Side-chain requirements of a nanobody designed against a Patescibacteria nucleotidyltransferase domain

The target, a nucleotidyltransferase domain-containing protein from a Patescibacteria bacterium, has the sequence: MSEILTKNQLNKLCKKYHINVIYLFGSRAENKATSQSDYDFAVLLDEKVKEKEYGQYQINIISELLILIKTERIDLIILNNKKNPLLLKYNIIKQGKVLYEKNKDERVYLEVDILRRWFDWQYFEEMWGNIYIKQMAKGKIF

The starting binder, a nanobody (VHH), has the sequence: EVQLVESGGGVVQPGGSLRLSCVASRITFSLNPVAWYRQTPGNQRDWLATILFRDTQLYADSVKGRFTVSRDNAKNTVYLQMNSLRPEDTALYYCRDLERGYWGQGTLVTVSS

Predicted starting complex, target first:
Amino acid sequence: MSEILTKNQLNKLCKKYHINVIYLFGSRAENKATSQSDYDFAVLLDEKVKEKEYGQYQINIISELLILIKTERIDLIILNNKKNPLLLKYNIIKQGKVLYEKNKDERVYLEVDILRRWFDWQYFEEMWGNIYIKQMAKGKIF
Amino acid sequence: EVQLVESGGGVVQPGGSLRLSCVASRITFSLNPVAWYRQTPGNQRDWLATILFRDTQLYADSVKGRFTVSRDNAKNTVYLQMNSLRPEDTALYYCRDLERGYWGQGTLVTVSS
Repeated sequence: MSEILTKNQLNKLCKKYHINVIYLFGSRAENKATSQSDYDFAVLLDEKVKEKEYGQYQINIISELLILIKTERIDLIILNNKKNPLLLKYNIIKQGKVLYEKNKDERVYLEVDILRRWFDWQYFEEMWGNIYIKQMAKGKIF
Repeated sequence: EVQLVESGGGVVQPGGSLRLSCVASRITFSLNPVAWYRQTPGNQRDWLATILFRDTQLYADSVKGRFTVSRDNAKNTVYLQMNSLRPEDTALYYCRDLERGYWGQGTLVTVSS
């Protein structure tokens, strides 16, 4: 999969559209794809992107990926969207391949947040709290 | 029917090391989040470490740098490597499959001179 999108292409795309994480999921991530299969991508946008902008970001990112991959079959999920079914988000983080991450801490934060919502979140509260405190500390000017 | 079995506990001197194992029956650990906890008498279980998807590791501050969680898919086993052990690490240690909520029965670690 990385051979279809170069590291340079991913970096430029993600900086342009404020993407913190990209997953590839579905049949392409599971090595079950045919030439007719869709490319299923999921992205985590930076928190500065507002919810009302998600639709436009989705359209623009799909348009760029269609050009870069030279395909007509791309689907894109904006992980920030709270309307996404929780089961879908859980399956993406469990089975998906990580194509890009700006930093590991943001991906870990996302995945733990999904896990605490999907499972009995009492067990994840300590883990989430530790991660949240560390992310807040990194965002501070020391 | 589904069982998690912890092993590798024992008595060790301060500064010593132990490696705990958590083996699952009838389920596959390879994709599941698995966590380690410990419990002292009269207290609730304390979270220590978790191994997530793609072997991403998380640690409580109290054990970070001393404990390492890892996974061996061929053996369906999750490990907790404990280094630089201290008397306050004395506890009953549990693993937990976070997807299904299963606990093991625990393995005792005693750190004493």

The site is largely helical. It includes the target's Tyr90, Ile93 and Lys94, a stretch from Arg107 to Phe119, and a further surface from Trp121 to Lys134. Residues are numbered sequentially along each chain, without an antibody numbering scheme. Every substitution is made in the nanobody, and the partners that a nanobody residue contacts always belong to the target. All structures here are computer models, and their effects on binding are predicted by scoring them, not measured.

The first variant carries F53V in CDR2, where Phe53 lies against the target's Tyr90, Ile93, Lys94 and Leu115. It is predicted to bind worse than the starting design. Modelling yields no reliable placement, so valine's contacts are unknown, but its short, branched side chain probably cannot span the surface covered by the ring.

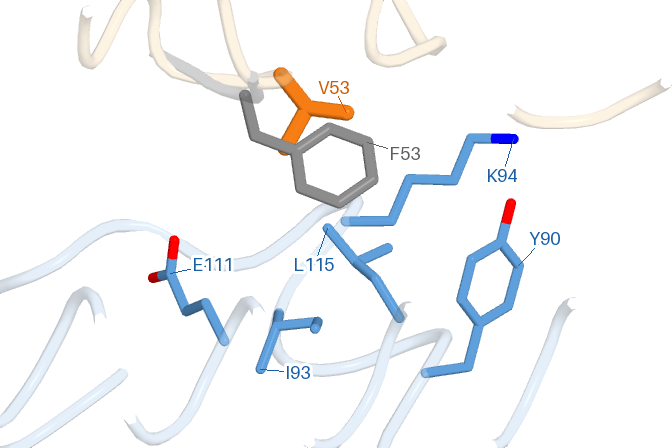
F53V near the target's Tyr90, Ile93, Lys94 and Leu115, with the old side chain gray, the new one orange and target residues blue. Throughout, dashed lines are the polar contacts of just the one model drawn; the discussion ignores those that don't recur across predictions.

The next variant combines R54E and E99F. Arg54, in CDR2, hydrogen-bonds to the backbone of the target's Ile93 and Gly96, rests on Val98 and forms a salt bridge with Glu111, despite the nearby Arg107. Glu99, in CDR3, has a hydrogen bond to Tyr90, a salt bridge with Lys94 and contact with Phe119. The variant ranks lower, and its binding mode is uncertain. Neither replacement could keep its salt bridge, so either may be responsible.

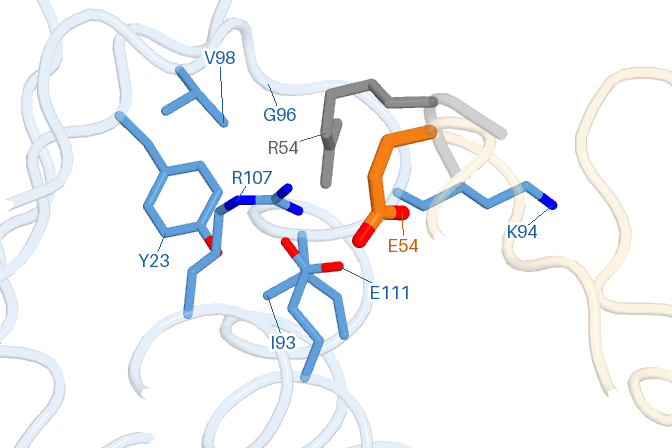
R54E, laid onto the earlier design's pose, beside the target's Ile93, Gly96, Arg107 and Glu111.

P33G and E99D together alter Pro33, which sits in CDR1 against the target's Leu115, and Glu99, the partner of Tyr90 and Lys94. The pair is predicted to be harmful, and again no dependable complex emerges. Glycine removes nonpolar surface and loosens the backbone, while aspartate shortens the reach of the charge; these possible causes cannot be separated.

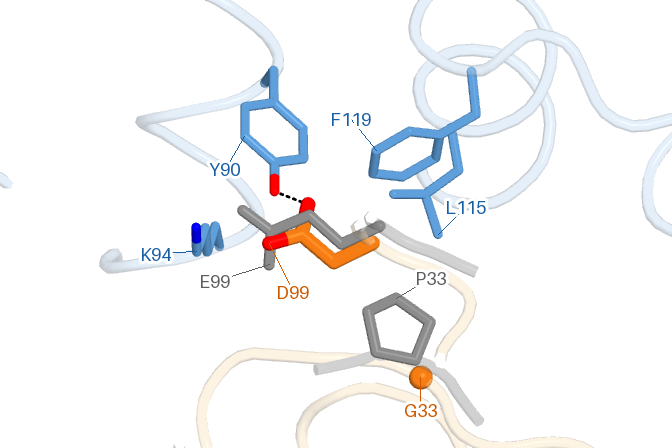
P33G and E99D with the target's Tyr90, Lys94, Leu115 and Phe119.

R96F replaces a CDR3 arginine that leans on the target's Tyr123. This variant is superior by the score and becomes the best design so far. Phe96 touches both Tyr123 and Trp121, and the nanobody's Leu98 gains a backbone hydrogen bond to Trp121. A neutral ring plausibly suits this aromatic patch better than a flexible, charged chain.

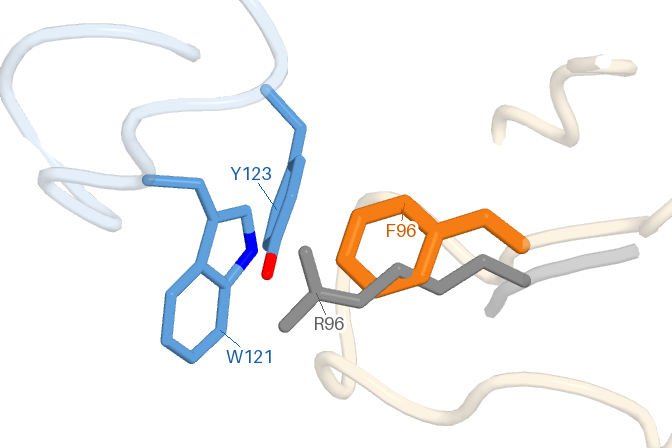
R96F next to the target's Trp121 and Tyr123.

On that background, P33L and L98M change the proline touching the target's Leu115 and the CDR3 leucine that contacts Phe124 and bonds to Trp121. The result is predicted to bind better, and both substitutions are carried forward. Leu33 reaches Phe119 as well as Leu115, while Met98 stays on Phe124. Nearby contacts shift, with the nanobody's Leu52 gaining Leu115 as Phe53 loses it. Fuller coverage of this hydrophobic face is a likely explanation, though neither substitution can be credited individually.

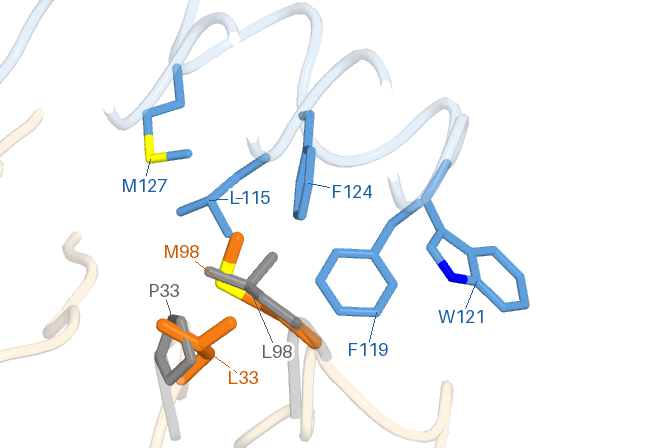
P33L and L98M among the target's Leu115, Phe119, Trp121, Phe124 and Met127.

Y59F removes the hydroxyl from a CDR2 tyrosine that only grazes the target's Asn130 and Lys134. The substitution is predicted to be harmless but of no benefit, and is not kept. Phe59 makes no consistent contact with the target, suggesting that the hydroxyl matters little at this edge.

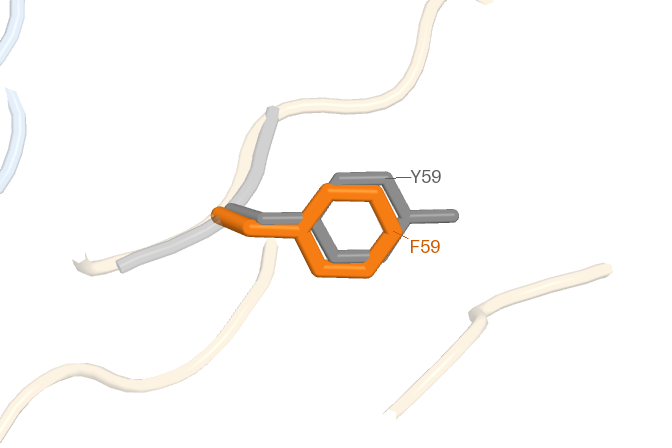
Y59F, with no target residue close enough to be drawn.

T50I and L58W both fall in CDR2, where Thr50 touches the target's Met127 and Leu58 lies across Val108, Met127 and Ile131. The variant ranks far lower than the best design so far. Ile50 retains Met127, but Trp58 loses it, keeping Val108 and Ile131 and extending to Asp105 and Lys134. The contact of the nanobody's Trp47 with Glu126 and the hydrogen bond from Glu99 to Tyr90 also disappear. The added bulk may unseat the nanobody, although the share of each substitution is unknown.

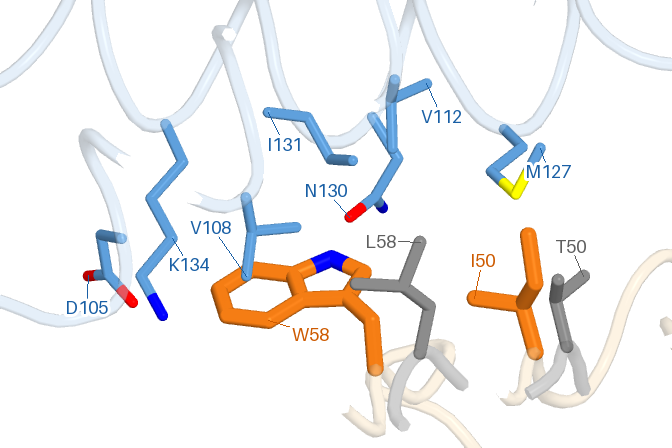
T50I and L58W with the target's Asp105, Val108, Met127, Ile131 and Lys134.

L58E alone puts an acid in place of the leucine spanning the target's Val108, Met127 and Ile131. Predicted binding is far worse. Glu58 forms a salt bridge with Lys134 and still touches Val108 and Ile131, but it leaves Met127 and approaches the similarly charged Asp105. The new ion pair apparently cannot repay the cost of placing a carboxylate on a nonpolar patch near another acid.

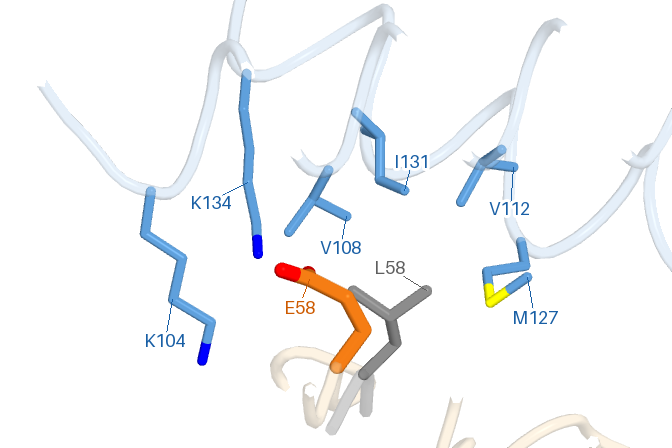
L58E near the target's Val108, Met127, Ile131 and Lys134.

T28S and L52Y pair a change at Thr28, a CDR1 residue without lasting target contact, with one at Leu52, which rests on the target's Leu115 from CDR2. The combination is predicted to be helpful and becomes the best design so far. Ser28 remains uninvolved, whereas Tyr52 lies against Leu115 and Glu111 and hydrogen-bonds to the latter. The nanobody's Leu33 adds Phe124, and Phe53 regains Leu115. A hydroxyl-bearing ring seems well matched to a leucine beside an acid, although this variant does not isolate its effect.

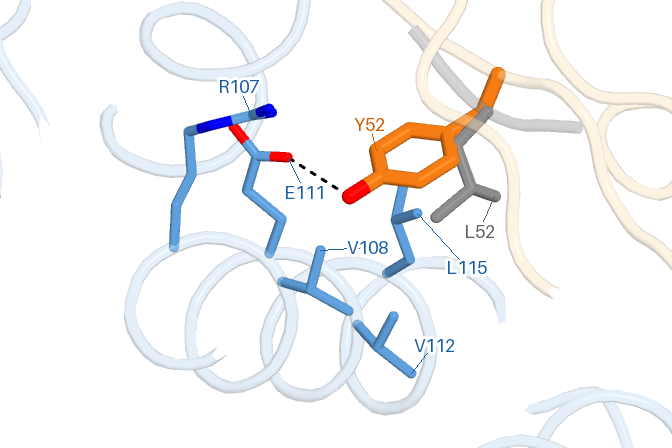
L52Y beside the target's Glu111, Val112 and Leu115.

L58V shortens the leucine that bridges the target's Val108, Met127 and Ile131. The variant is inferior by the score. Val58 reaches only Ile131, and the nanobody's Glu99 loses its hydrogen bond to Tyr90. Hydrophobicity alone seems insufficient: of the residues tried here, only leucine touches all three partners.

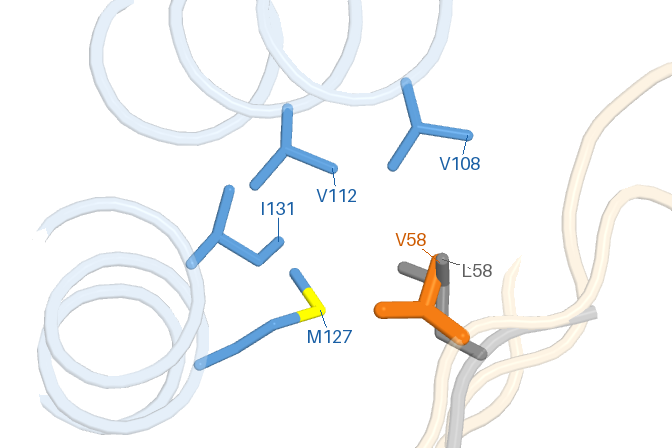
L58V with the target's Val108, Met127 and Ile131.

E99D and G101T modify CDR3, at the glutamate engaging the target's Tyr90, Lys94 and Phe119 and at a glycine that just brushes Trp121. Together they are predicted to be very harmful. Asp99 preserves the hydrogen bond and salt bridge but loses Phe119, and Thr101 meets Tyr123. The nanobody's Leu33 also loses Phe124, and Met98 loses a contact it had with Met127. The shorter acid, a loop disturbed by the loss of glycine, or both could account for the thinner packing.

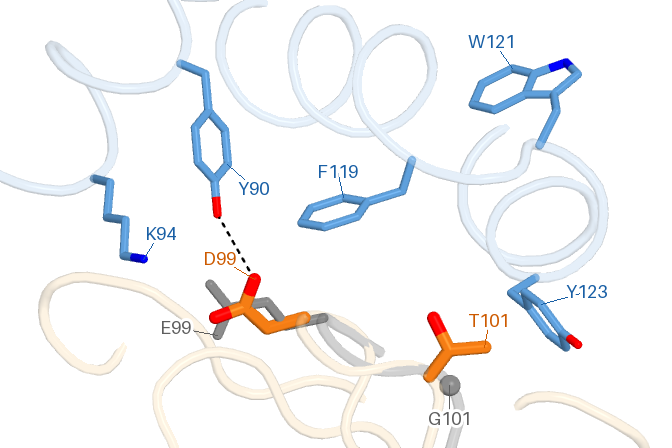
E99D and G101T with the target's Tyr90, Lys94, Phe119, Trp121 and Tyr123.

F96R restores the original arginine where Phe96 now contacts the target's Tyr123. The reversion ranks lower. Arg96 also touches Tyr123, but the nanobody's Met98 loses Met127. This agrees with the earlier R96F result and suggests that the ring helps to seat the adjoining part of CDR3.

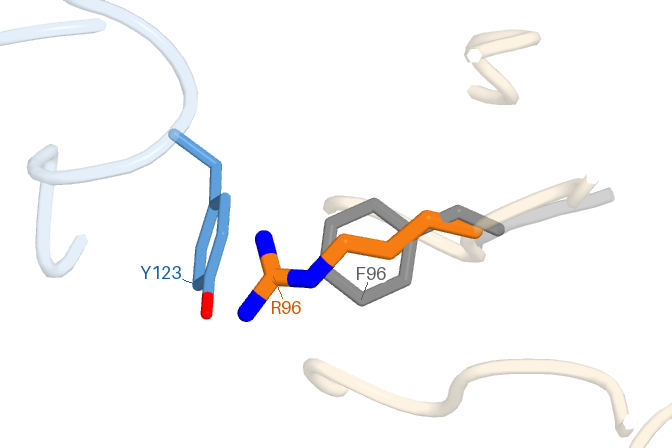
F96R next to the target's Tyr123.

F53N and F96Y introduce polar groups at two phenylalanines, the first lying on the target's Tyr90, Ile93, Lys94 and Leu115 and the second on Tyr123. The variant is predicted to bind far worse, and its position on the target cannot be established with confidence. Loss of the ring at position 53 is a plausible cause, given F53V, but an effect of Tyr96 cannot be excluded.

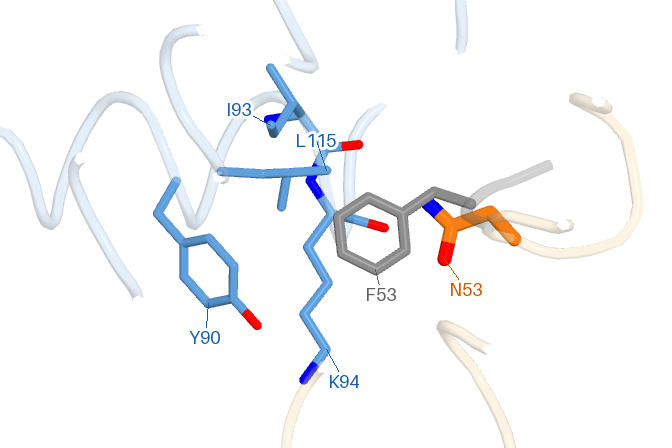
F53N, laid onto the earlier design's pose, near the target's Tyr90, Ile93, Lys94 and Leu115.

F53Y and G101W enlarge the phenylalanine in that same patch and the glycine at the fringe of the target's Trp121. By the score, this variant is far inferior. Tyr53 hydrogen-bonds to Tyr90 and retains Ile93, Lys94 and Leu115, while Trp101 lies against Tyr123. However, the nanobody's Leu33 loses Phe124 and Leu58 loses Met127. The first of these losses also accompanied G101T, hinting that a side chain at position 101 displaces the interface, although neither change there is tested alone.

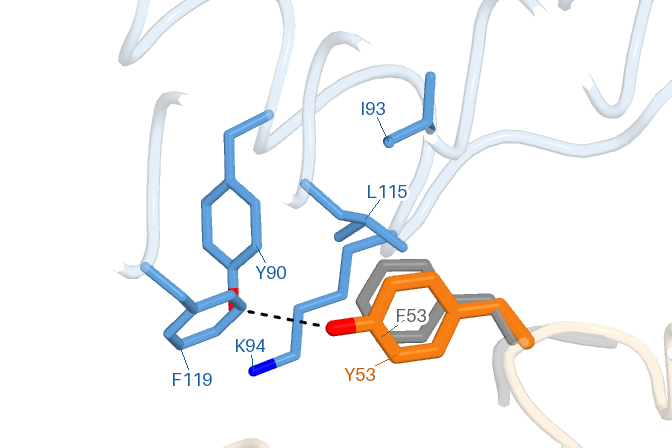
F53Y among the target's Tyr90, Ile93, Lys94, Leu115 and Phe119.

N32D adds a negative charge in CDR1, where Asn32 makes marginal contact with the target's Lys94. The variant is predicted to bind better and becomes the best design so far. Asp32 touches Lys94 just as lightly, so the contacts do not explain the gain; longer-range attraction to the lysine is one possibility.

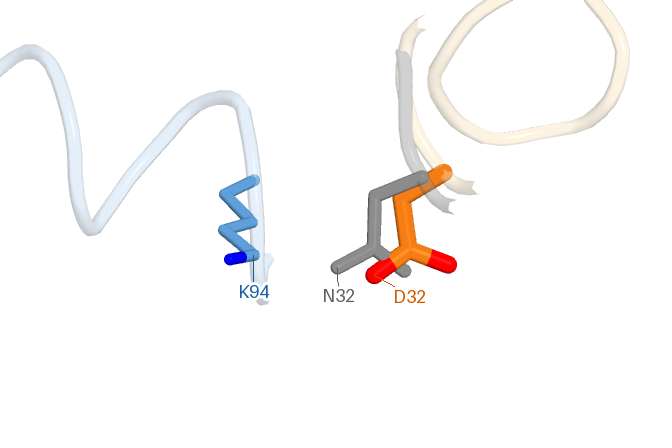
N32D near the target's Lys94.

Y52L and F96R revert both the tyrosine that engages the target's Glu111 and Leu115 and the phenylalanine on Tyr123. This variant ranks far lower. Leu52 loses Glu111 and only skims Val112 and Leu115. Arg96 hydrogen-bonds to Tyr123, and the nanobody's Met98 gains contact with that tyrosine but loses Met127 and its backbone bond to Trp121. The decline exceeds that of F96R alone, which supports a contribution from Tyr52, although the backgrounds differ by N32D.

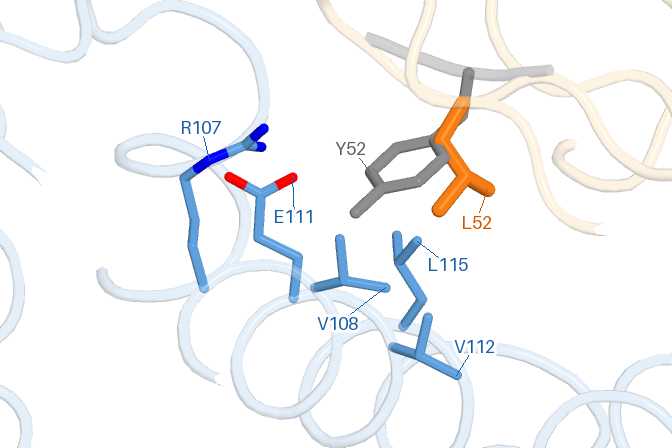
Y52L beside the target's Glu111, Val112 and Leu115.

The best design overall carries T28S, N32D, P33L, L52Y, R96F and L98M. It ranks far higher than the starting design, and its interface is modelled with confidence. Its sequence is: EVQLVESGGGVVQPGGSLRLSCVASRISFSLDLVAWYRQTPGNQRDWLATIYFRDTQLYADSVKGRFTVSRDNAKNTVYLQMNSLRPEDTALYYCFDMERGYWGQGTLVTVSS

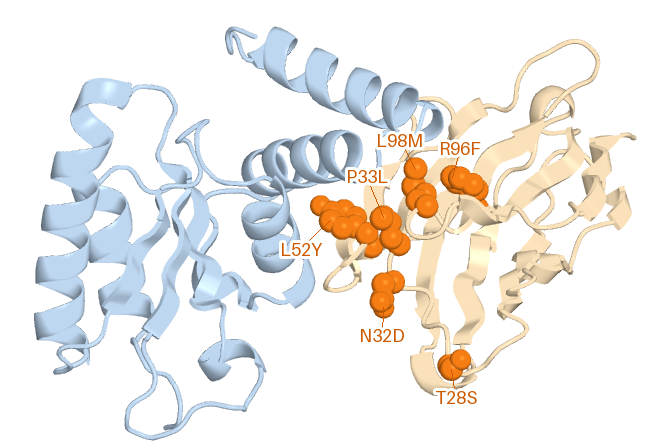
The final complex, with the target pale blue, the nanobody pale orange and side chains that differ from the start shown as orange spheres.

The predictions favor a binder that covers the target's nonpolar helical surface with closely fitted side chains. Nanobody Phe53 suits the patch around Tyr90, Ile93 and Leu115, Leu58 spans Val108, Met127 and Ile131, and Phe96 suits Tyr123. Leu33 and Met98, favored as a pair, cover Leu115, Phe119, Phe124 and Met127. The favored polar groups face complementary partners: nanobody Tyr52 and Arg54 meet the target's Glu111, while Glu99 and, more loosely, Asp32 face Lys94. The framework's Tyr37, Trp47 and Trp103 add contacts around the target's Tyr123, Glu126 and Met127, but their importance is untested.

The predictions argue against valine at nanobody position 53, a shorter or acidic residue at 58, and arginine at 96. On the weaker evidence of paired substitutions, they also discourage extra bulk at 50 and 58, polar groups at 53, and replacing Arg54, Glu99 or Gly101. A new hydrogen bond or salt bridge is not expected to help when it comes at the expense of the existing hydrophobic packing.